User: The site I'm looking at has a lone phenylalanine, set in a loop between a leucine and a lysine. The target is a transcriptional repressor PaaX-like central Cas2-like domain-containing protein, and the binder is a 94-residue minibinder.

Target: MMAQVIVSLSEKGKLRVLNICLRRLNDRKEHWDKKWRMVAFDIPNIHRKGRDAVRYRLRSGGFYKLQESMFIHPYNCEREIRDLAALFKLEKYVSFALLDFIDGQDGLIKLFKLN

Starting binder: GAAKPSLSYDELLKIDKEMGYEDFGNLNVPPEVAKILQKLLSQESVPLNEKQLKKVLKWLKKKIKKSKGKEKKQYQELYDEFDAALKELKKQNQ

Backbone model:
């Protein structure tokens, strides 16, 4: 029986932890399961500043931009993406897909050094 | 404790701009600390014991020592959140 305390971070604290977790994605080296994680979003222009903040973080986290609102990563990241969207209150505009194949993946394999 | 007031969309964007997304280099996050941080990101609240809190605080203290300016302030503020939790745990244990 170990004494415990319930810890809950402020939204500011969660944003800092999110940045830490996203940066760890960019530094990971692990076995690639040959699947792609795609993030797609359709965020209305009324929320364009939040859309820009999401894009910025995806690019800084090592995601490759396929299109303005479509990003791809080789490693597990669904939790980080859903937490990113939730923190900016944009979760209903964000979709996550796991893909077995994408056009041009030989170039992506080279880019991410997945050999 | 009590429910924390959420930030408005504009307030969150302002904080995001002020924080920036600087390259801190290699984070060297210990595996157990990384798991704790991931849980805290994904869950509204997480029960932690003294050993876990001290591991997080030790890592943050190292990051504070190695950082400057805005980055240092960001790590210090996060440290303060975990330190407050440790103090509350010790208060409960008398």
């Amino acid at each position: 029986m170990m004494a415990q305390v319930i810890v809950s971070l402020s939204e500011k604290g969660k944003l800092r932890v999110l940045n830490i977790c996203l940066r760890r994605l960019n530094d990971r080296k692990e076995h690639w399961d040959k699947k792609w994680r795609m993030v797609a979003f359709d965020i209305p222009n009324i929320h364009r500043k939040g859309r820009d903040a999401v894009r910025y973080r995806l690019r800084s986290g090592g995601f490759y931009k396929l299109q303005e609102s479509m990003f791809i990563h080789p490693y597990n990241c669904e939790r980080e993406i859903r937490d990113l969207a939730a923190l900016f209150k944009l979760e209903k505009y964000v979709s996550f897909a796991l893909l077995d194949f994408i056009d041009g993946q030989d170039g992506l394999i080279k880019l991410f050094k997945l050999n | 404790g009590a429910a924390k007031p959420s930030l408005s969309y504009d307030e969150l964007l302002k904080i995001d701009k002020e924080m920036g997304y600087e390259d801190f280099g290699n984070l060297n996050v210990p595996p157990e600390v990384a798991k704790i941080l991931q849980k805290l990101l994904s869950q509204e609240s997480v029960p932690l014991n003294e050993k876990q809190l001290k591991k997080v605080l030790k890592w943050l203290k190292k990051k504070i020592k190695k950082s400057k300016g805005k980055e240092k302030k960001q790590y210090q503020e996060l440290y303060d959140e975990f330190d407050a939790a440790l103090k509350e745990l010790k208060k409960q244990n008398q």

How do they meet?

Expert: Every structure and outcome here is a model's prediction, plausible but unconfirmed by measurement. That phenylalanine, target F88, meets the binder's first helix. A short binder strand pairs with target V5 and V7, while the second and fourth helices cover target L9 and V17.

User: What does P47K do in the binder's strand?

Expert: Predicted binding is about the same, so the parent sequence stays. Proline rests against target Q4, and lysine keeps that contact while also reaching target I6, to no evident benefit.

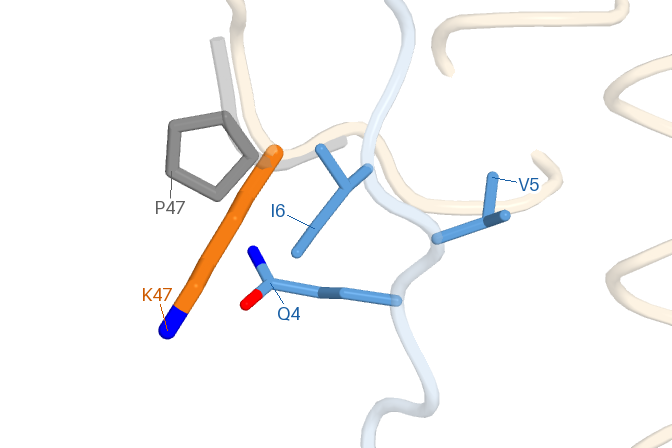
P47K beside target Q4, V5 and I6, with the old side chain gray, the new one orange and target residues blue. These views use one predicted model apiece and draw its polar contacts as dashes; some don't hold up in repeat predictions, and the text doesn't count them.

User: What about D16T with S45N?

Expert: Computed binding goes down. In the first helix, threonine trades aspartate's salt bridge with target R57 for packing and a backbone hydrogen bond. Binder N45, in a loop, settles against target I6. Losing the charge pair is the likely cost, though the substitutions aren't separated.

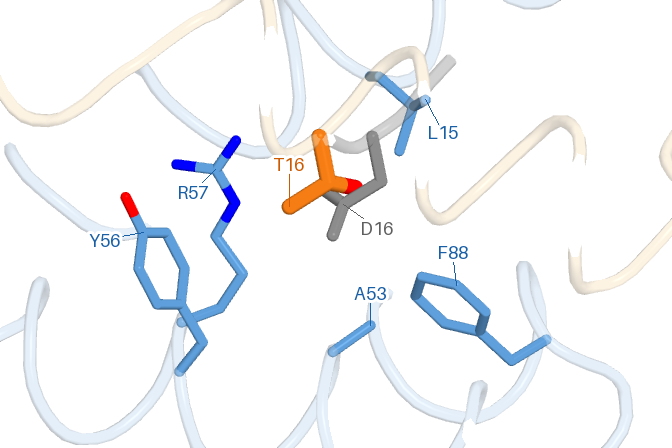
D16T with target Y56, R57 and F88.

User: And L12M, in the first helix?

Expert: Predicted affinity hardly moves, and leucine stays. It touches target F88, whereas the flexible methionine also reaches target L15 and L87. Extra reach alone seems insufficient.

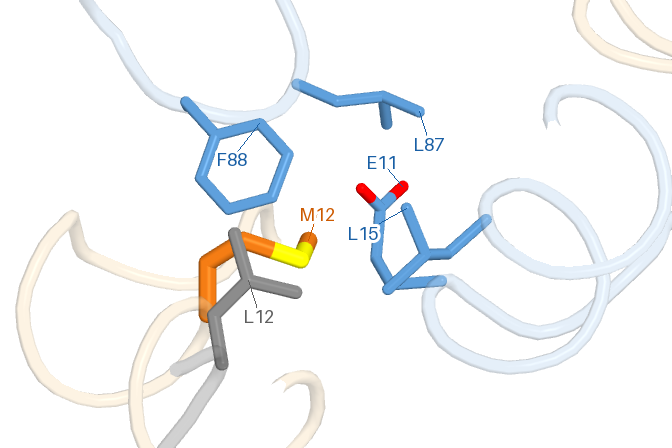
L12M among target L15, L87 and F88.

User: How do E44R and L89R fare together?

Expert: The pair is computed to be neutral and isn't kept. Binder loop position 44 hydrogen-bonds to target S8 through its backbone, which either residue can supply. In the fourth helix, R89 keeps leucine's contact with target V5 but leaves A3 and Q4.

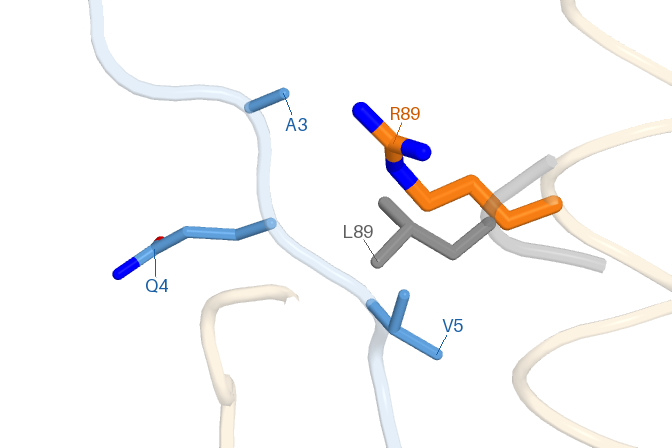
L89R near target A3, Q4 and V5.

User: What happens with D16Y?

Expert: This design is expected to be a weaker binder. Tyrosine lies against target R57 and L84 but cannot form aspartate's salt bridge. As with threonine, packing appears to be a poor replacement for a negative charge.

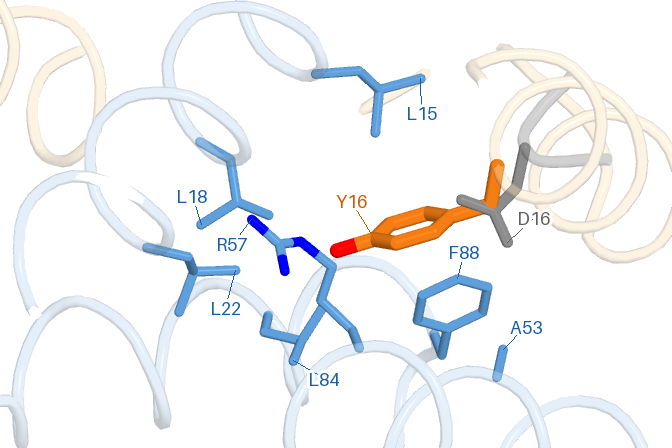
D16Y with target R57, L84 and F88.

User: And L12W?

Expert: Predicted binding is stronger, and this becomes the parent sequence. Where leucine meets only target F88, tryptophan also contacts target E11, L15 and L87, and hydrogen-bonds to the L87 backbone. Methionine reaches much of this patch without a gain, so the broad, rigid ring and its NH donor probably make the difference.

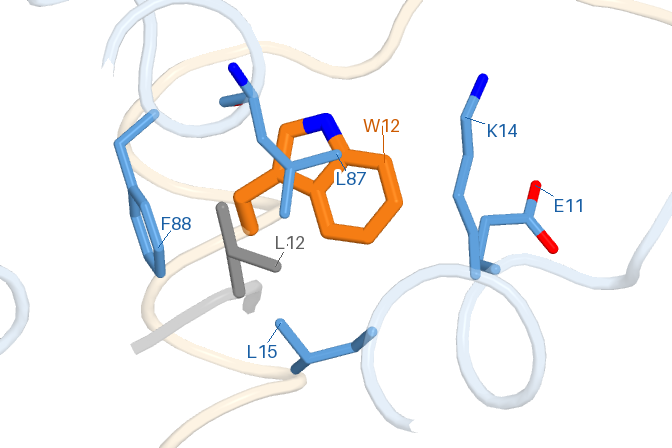
L12W among target E11, L15, L87 and F88.

User: What does F24N do on that parent?

Expert: Computed binding stays level, so phenylalanine remains. In this design, either residue at this binder loop position only grazes target R23, leaving little to lose.

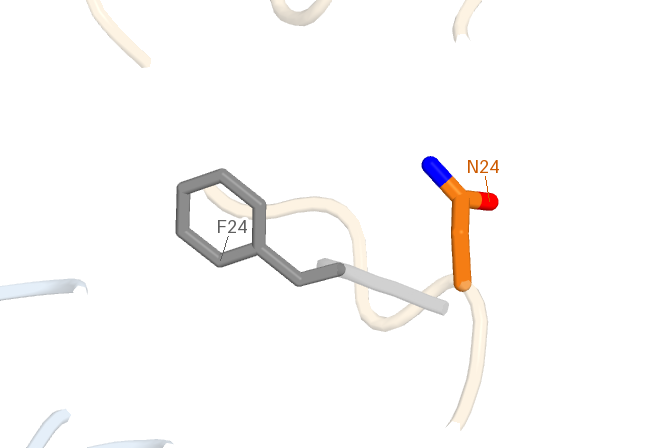
F24N, with the old binder overlaid on the new pose and no target residue near enough to draw.

User: How about Y21I, in the same loop?

Expert: Predicted affinity is lower. Tyrosine touches target N19 and S60 and hydrogen-bonds to the serine, while isoleucine touches target Y56 instead. The shorter, branched side chain may lack the ring's reach or its hydroxyl.

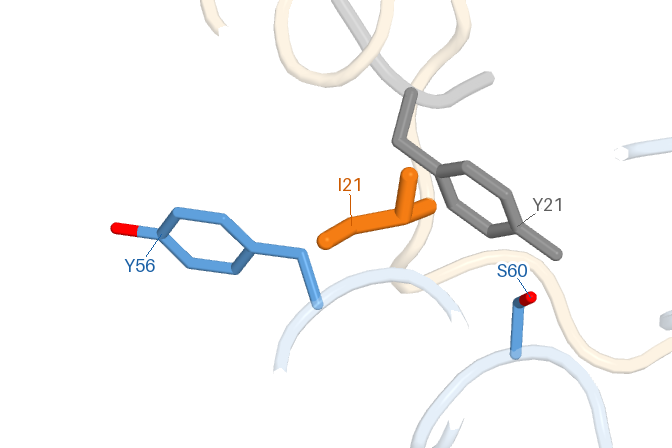
Y21I near target Y56 and S60, with the old binder overlaid on the new pose.

User: What about L40K with E77K?

Expert: Predicted binding is far weaker, and the binder can't be placed reliably. In the parent sequence, second-helix L40 covers target V7 and L9, and fourth-helix E77 forms a salt bridge with target R16. One lysine would put charge against a nonpolar patch and the other would face a like charge, so either could be responsible.

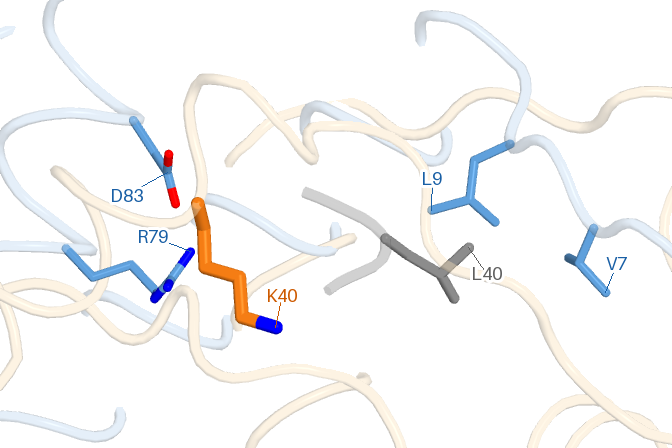
L40K overlaid on the earlier design's pose, with target V7, L9, R79 and D83.

User: And the loop substitutions P5S and L27V?

Expert: Computed binding goes up, and both enter the parent sequence. Binder S5 makes a backbone hydrogen bond to target K89, where proline has no stable contact. Binder V27 keeps leucine's contacts with target I20 and R23, adds R24, and hydrogen-bonds through its backbone to target D27. A shorter side chain may let the loop sit closer, but neither substitution can take sole credit.

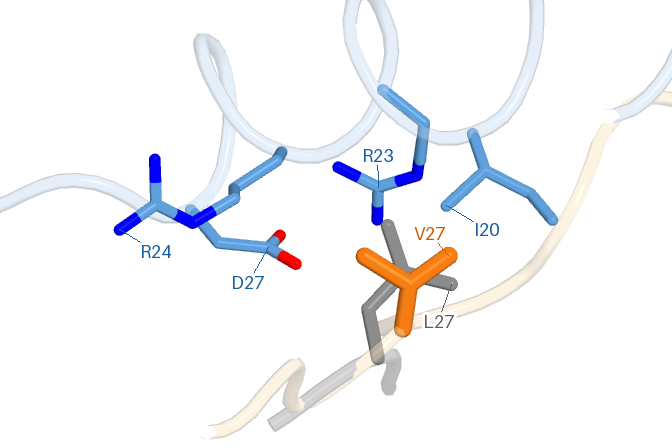
L27V with target I20, R23, R24 and D27.

User: What if F24N is combined with L48K?

Expert: That is computed to be strongly unfavorable. Binder L48 pairs its backbone with target V5 and rests on V7, and lysine loses both, touching target I6 instead. Disrupted strand pairing is a plausible cause. However, binder F24 now engages target N19, I20 and R23, which asparagine largely abandons, so its earlier neutrality may not carry over.

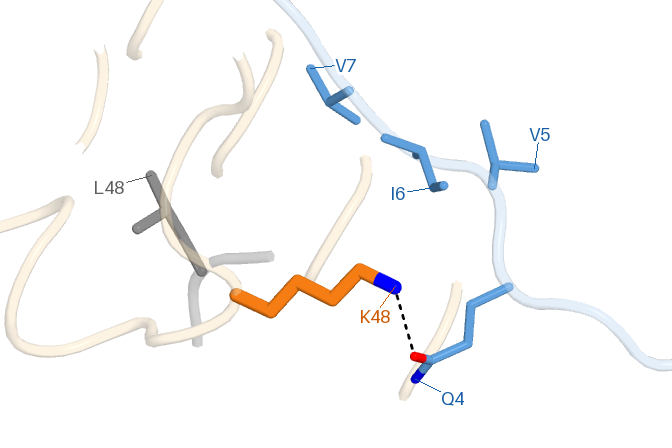
L48K beside target V5, I6 and V7.

User: How do S8F and L53K fare?

Expert: Predicted binding is weaker. Binder F8, in a loop, leans on target K89, and third-helix K53 on target V5, both of which the original residues only brush. Meanwhile, binder S5 and Y9 lose hydrogen bonds to target K89 and H47, respectively. Those losses, or a charge beside valine, may outweigh the new contacts.

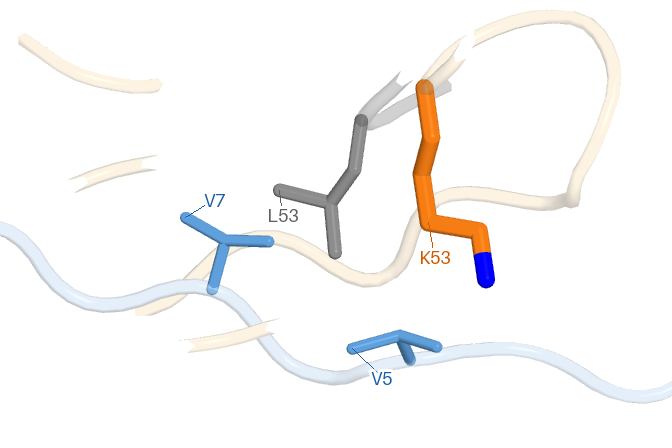
L53K near target V5 and V7.

User: What about L13V, in the first helix?

Expert: Predicted affinity is essentially unchanged, and leucine stays. Valine still touches target K49 and F88 while losing G50, so a smaller hydrophobic residue seems adequate.

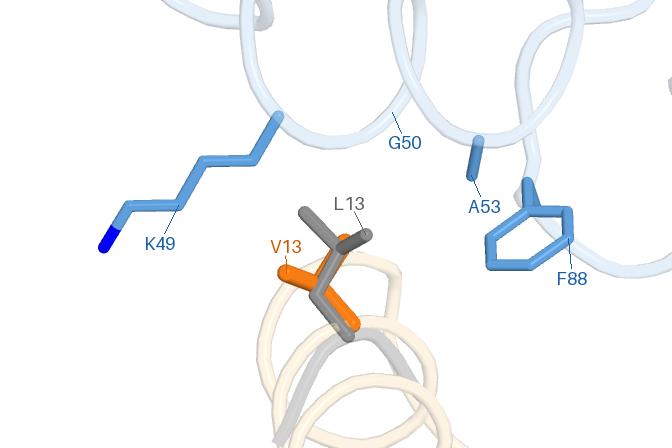
L13V with target K49, G50 and F88.

User: And D16P?

Expert: Computed binding goes down sharply. Aspartate's salt bridge with target R57 and its contact with F88 vanish, and proline finds no lasting partner. Lacking a backbone NH, proline probably also distorts the first helix, which would fit binder Y9 losing its hold on target H47.

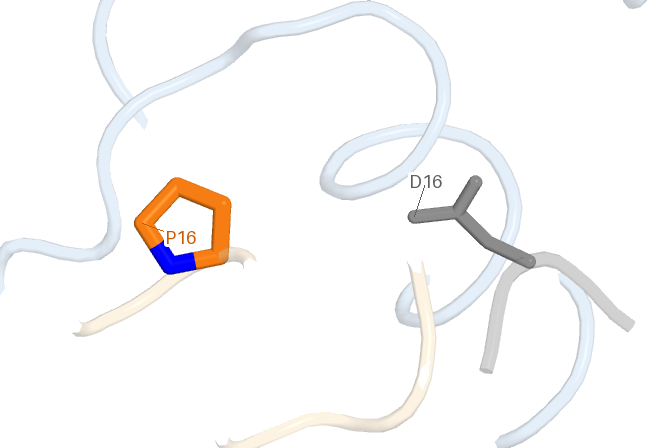
D16P, with the old binder overlaid on the new pose and no target residue within drawing range.

User: What do N26L and S42Y do?

Expert: Together they are computed to be unfavorable. Binder loop position 26 touches target D27 either way, though leucine is a less natural neighbor for an acid. In the second helix, tyrosine replaces serine's hydrogen bond to target R79 with packing. Either change could spoil a polar match.

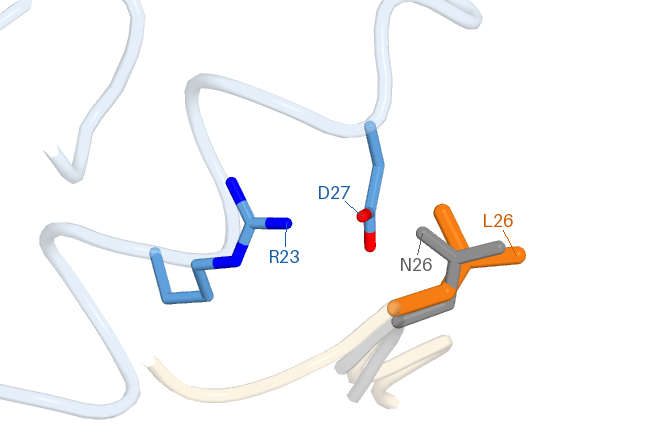
N26L beside target R23 and D27.

User: How about L37R with N49Y?

Expert: This is expected to be a much weaker binder, with no dependable bound arrangement. In the parent sequence, second-helix L37 sits on target V17, and loop residue N49 touches target M2. Forcing a charged arginine against valine is a reasonable suspect, but the tyrosine can't be cleared.

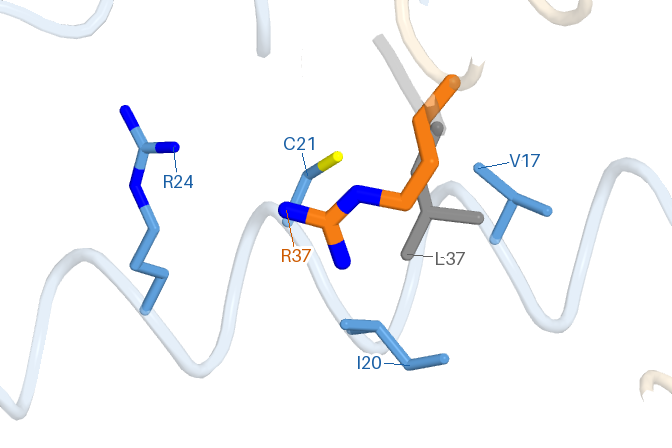
L37R among target V17, I20, C21 and R24.

User: And A34L with Q74A?

Expert: Predicted affinity is higher, and both join the parent sequence. Second-helix L34 contacts target R24 as alanine does, perhaps covering more of its aliphatic stem. Fourth-helix A74 sits against target R16, which glutamine only skims. Binder E22 also gains a salt bridge with that arginine, possibly because alanine leaves room, and binder Q38 gains packing against target R79. Each substitution's share is unknown.

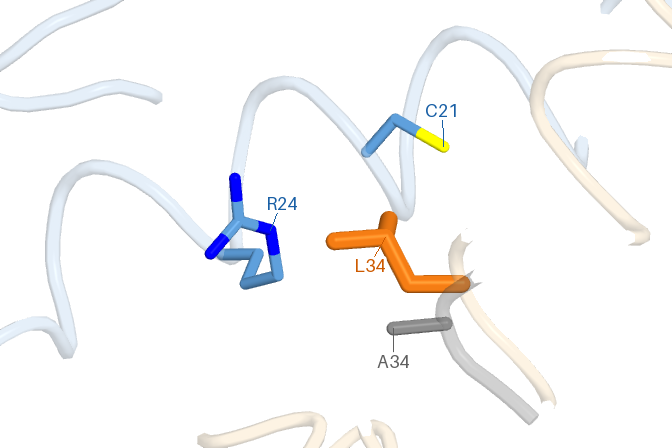
A34L next to target C21 and R24.

User: What does Y9R do in the first helix?

Expert: Computed binding holds steady, so tyrosine stays. Both residues lie against target H47, K89 and L90. Tyrosine hydrogen-bonds to the backbone of target H47 and G50, whereas arginine bonds to H47 and the backbone of F88 and K89, apparently an even trade.

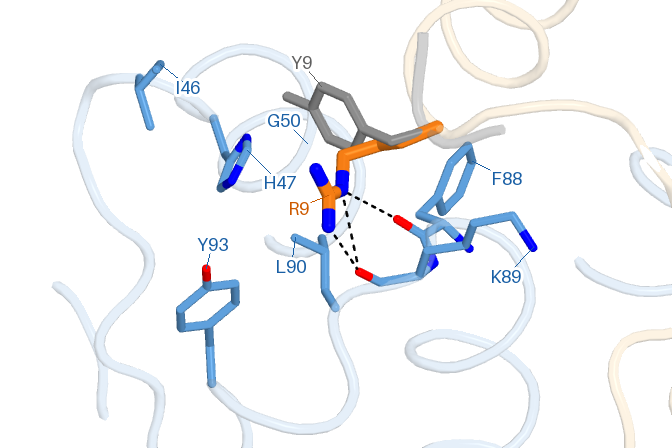
Y9R among target H47, G50, F88, K89 and L90.

User: And L34W?

Expert: Predicted binding is weaker. Tryptophan touches target R24 just as leucine does, so the local contact doesn't explain it. Its bulk may shift the second helix, since binder Q38 loses a backbone hydrogen bond to target R79 and binder L41 moves from target K14 to C21.

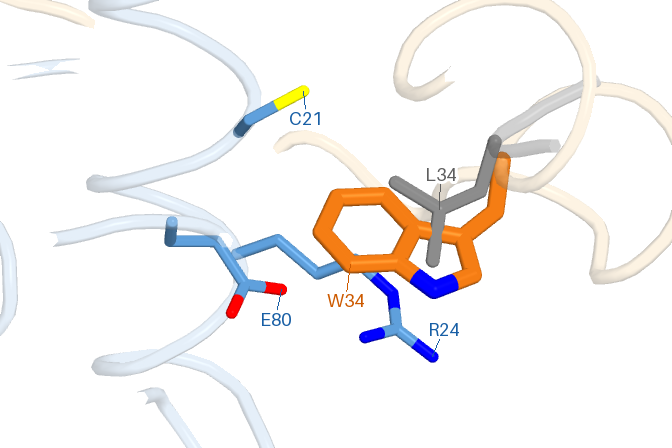
L34W with target C21, R24 and E80.

User: Which design is best overall?

Expert: The one carrying P5S, L12W, L27V, A34L and Q74A, whose predicted binding is far stronger than the starting binder's.

Its sequence: GAAKSSLSYDEWLKIDKEMGYEDFGNVNVPPEVLKILQKLLSQESVPLNEKQLKKVLKWLKKKIKKSKGKEKKAYQELYDEFDAALKELKKQNQ

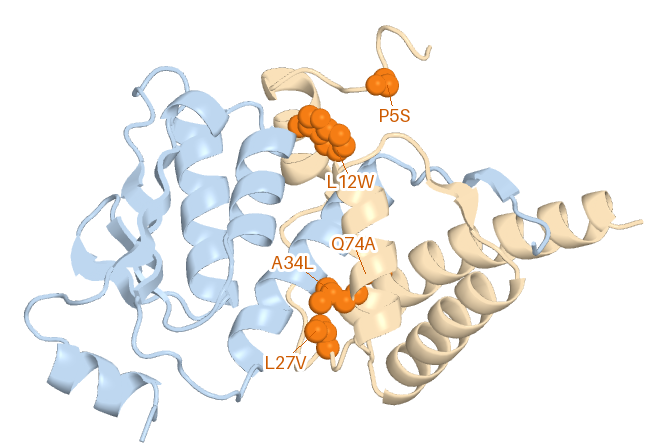
The final complex, with the target pale blue, the binder pale orange and the side chains that differ from the start as orange spheres.

User: So what does this target want from a binder?

Expert: The predictions favor tryptophan at binder position 12, against target L15, L87 and F88, and aspartate at 16, opposite target R57. Single substitutions support both, along with tyrosine over isoleucine at binder 21 and leucine over tryptophan at 34. Serine at binder 5 with valine at 27, and leucine at 34 with alanine at 74, are favored as pairs. Binder positions 9, 13 and 47 tolerate the alternatives tried.

Less directly, the predictions favor keeping binder leucines 37, 40 and 48 against target V17, L9 and V7, the backbone pairing with the target strand, and an acid at binder 77 facing target R16. They argue against positive charges on those nonpolar patches or opposite that arginine, excess bulk at binder 34, and giving up the aspartate at binder 16, above all for proline.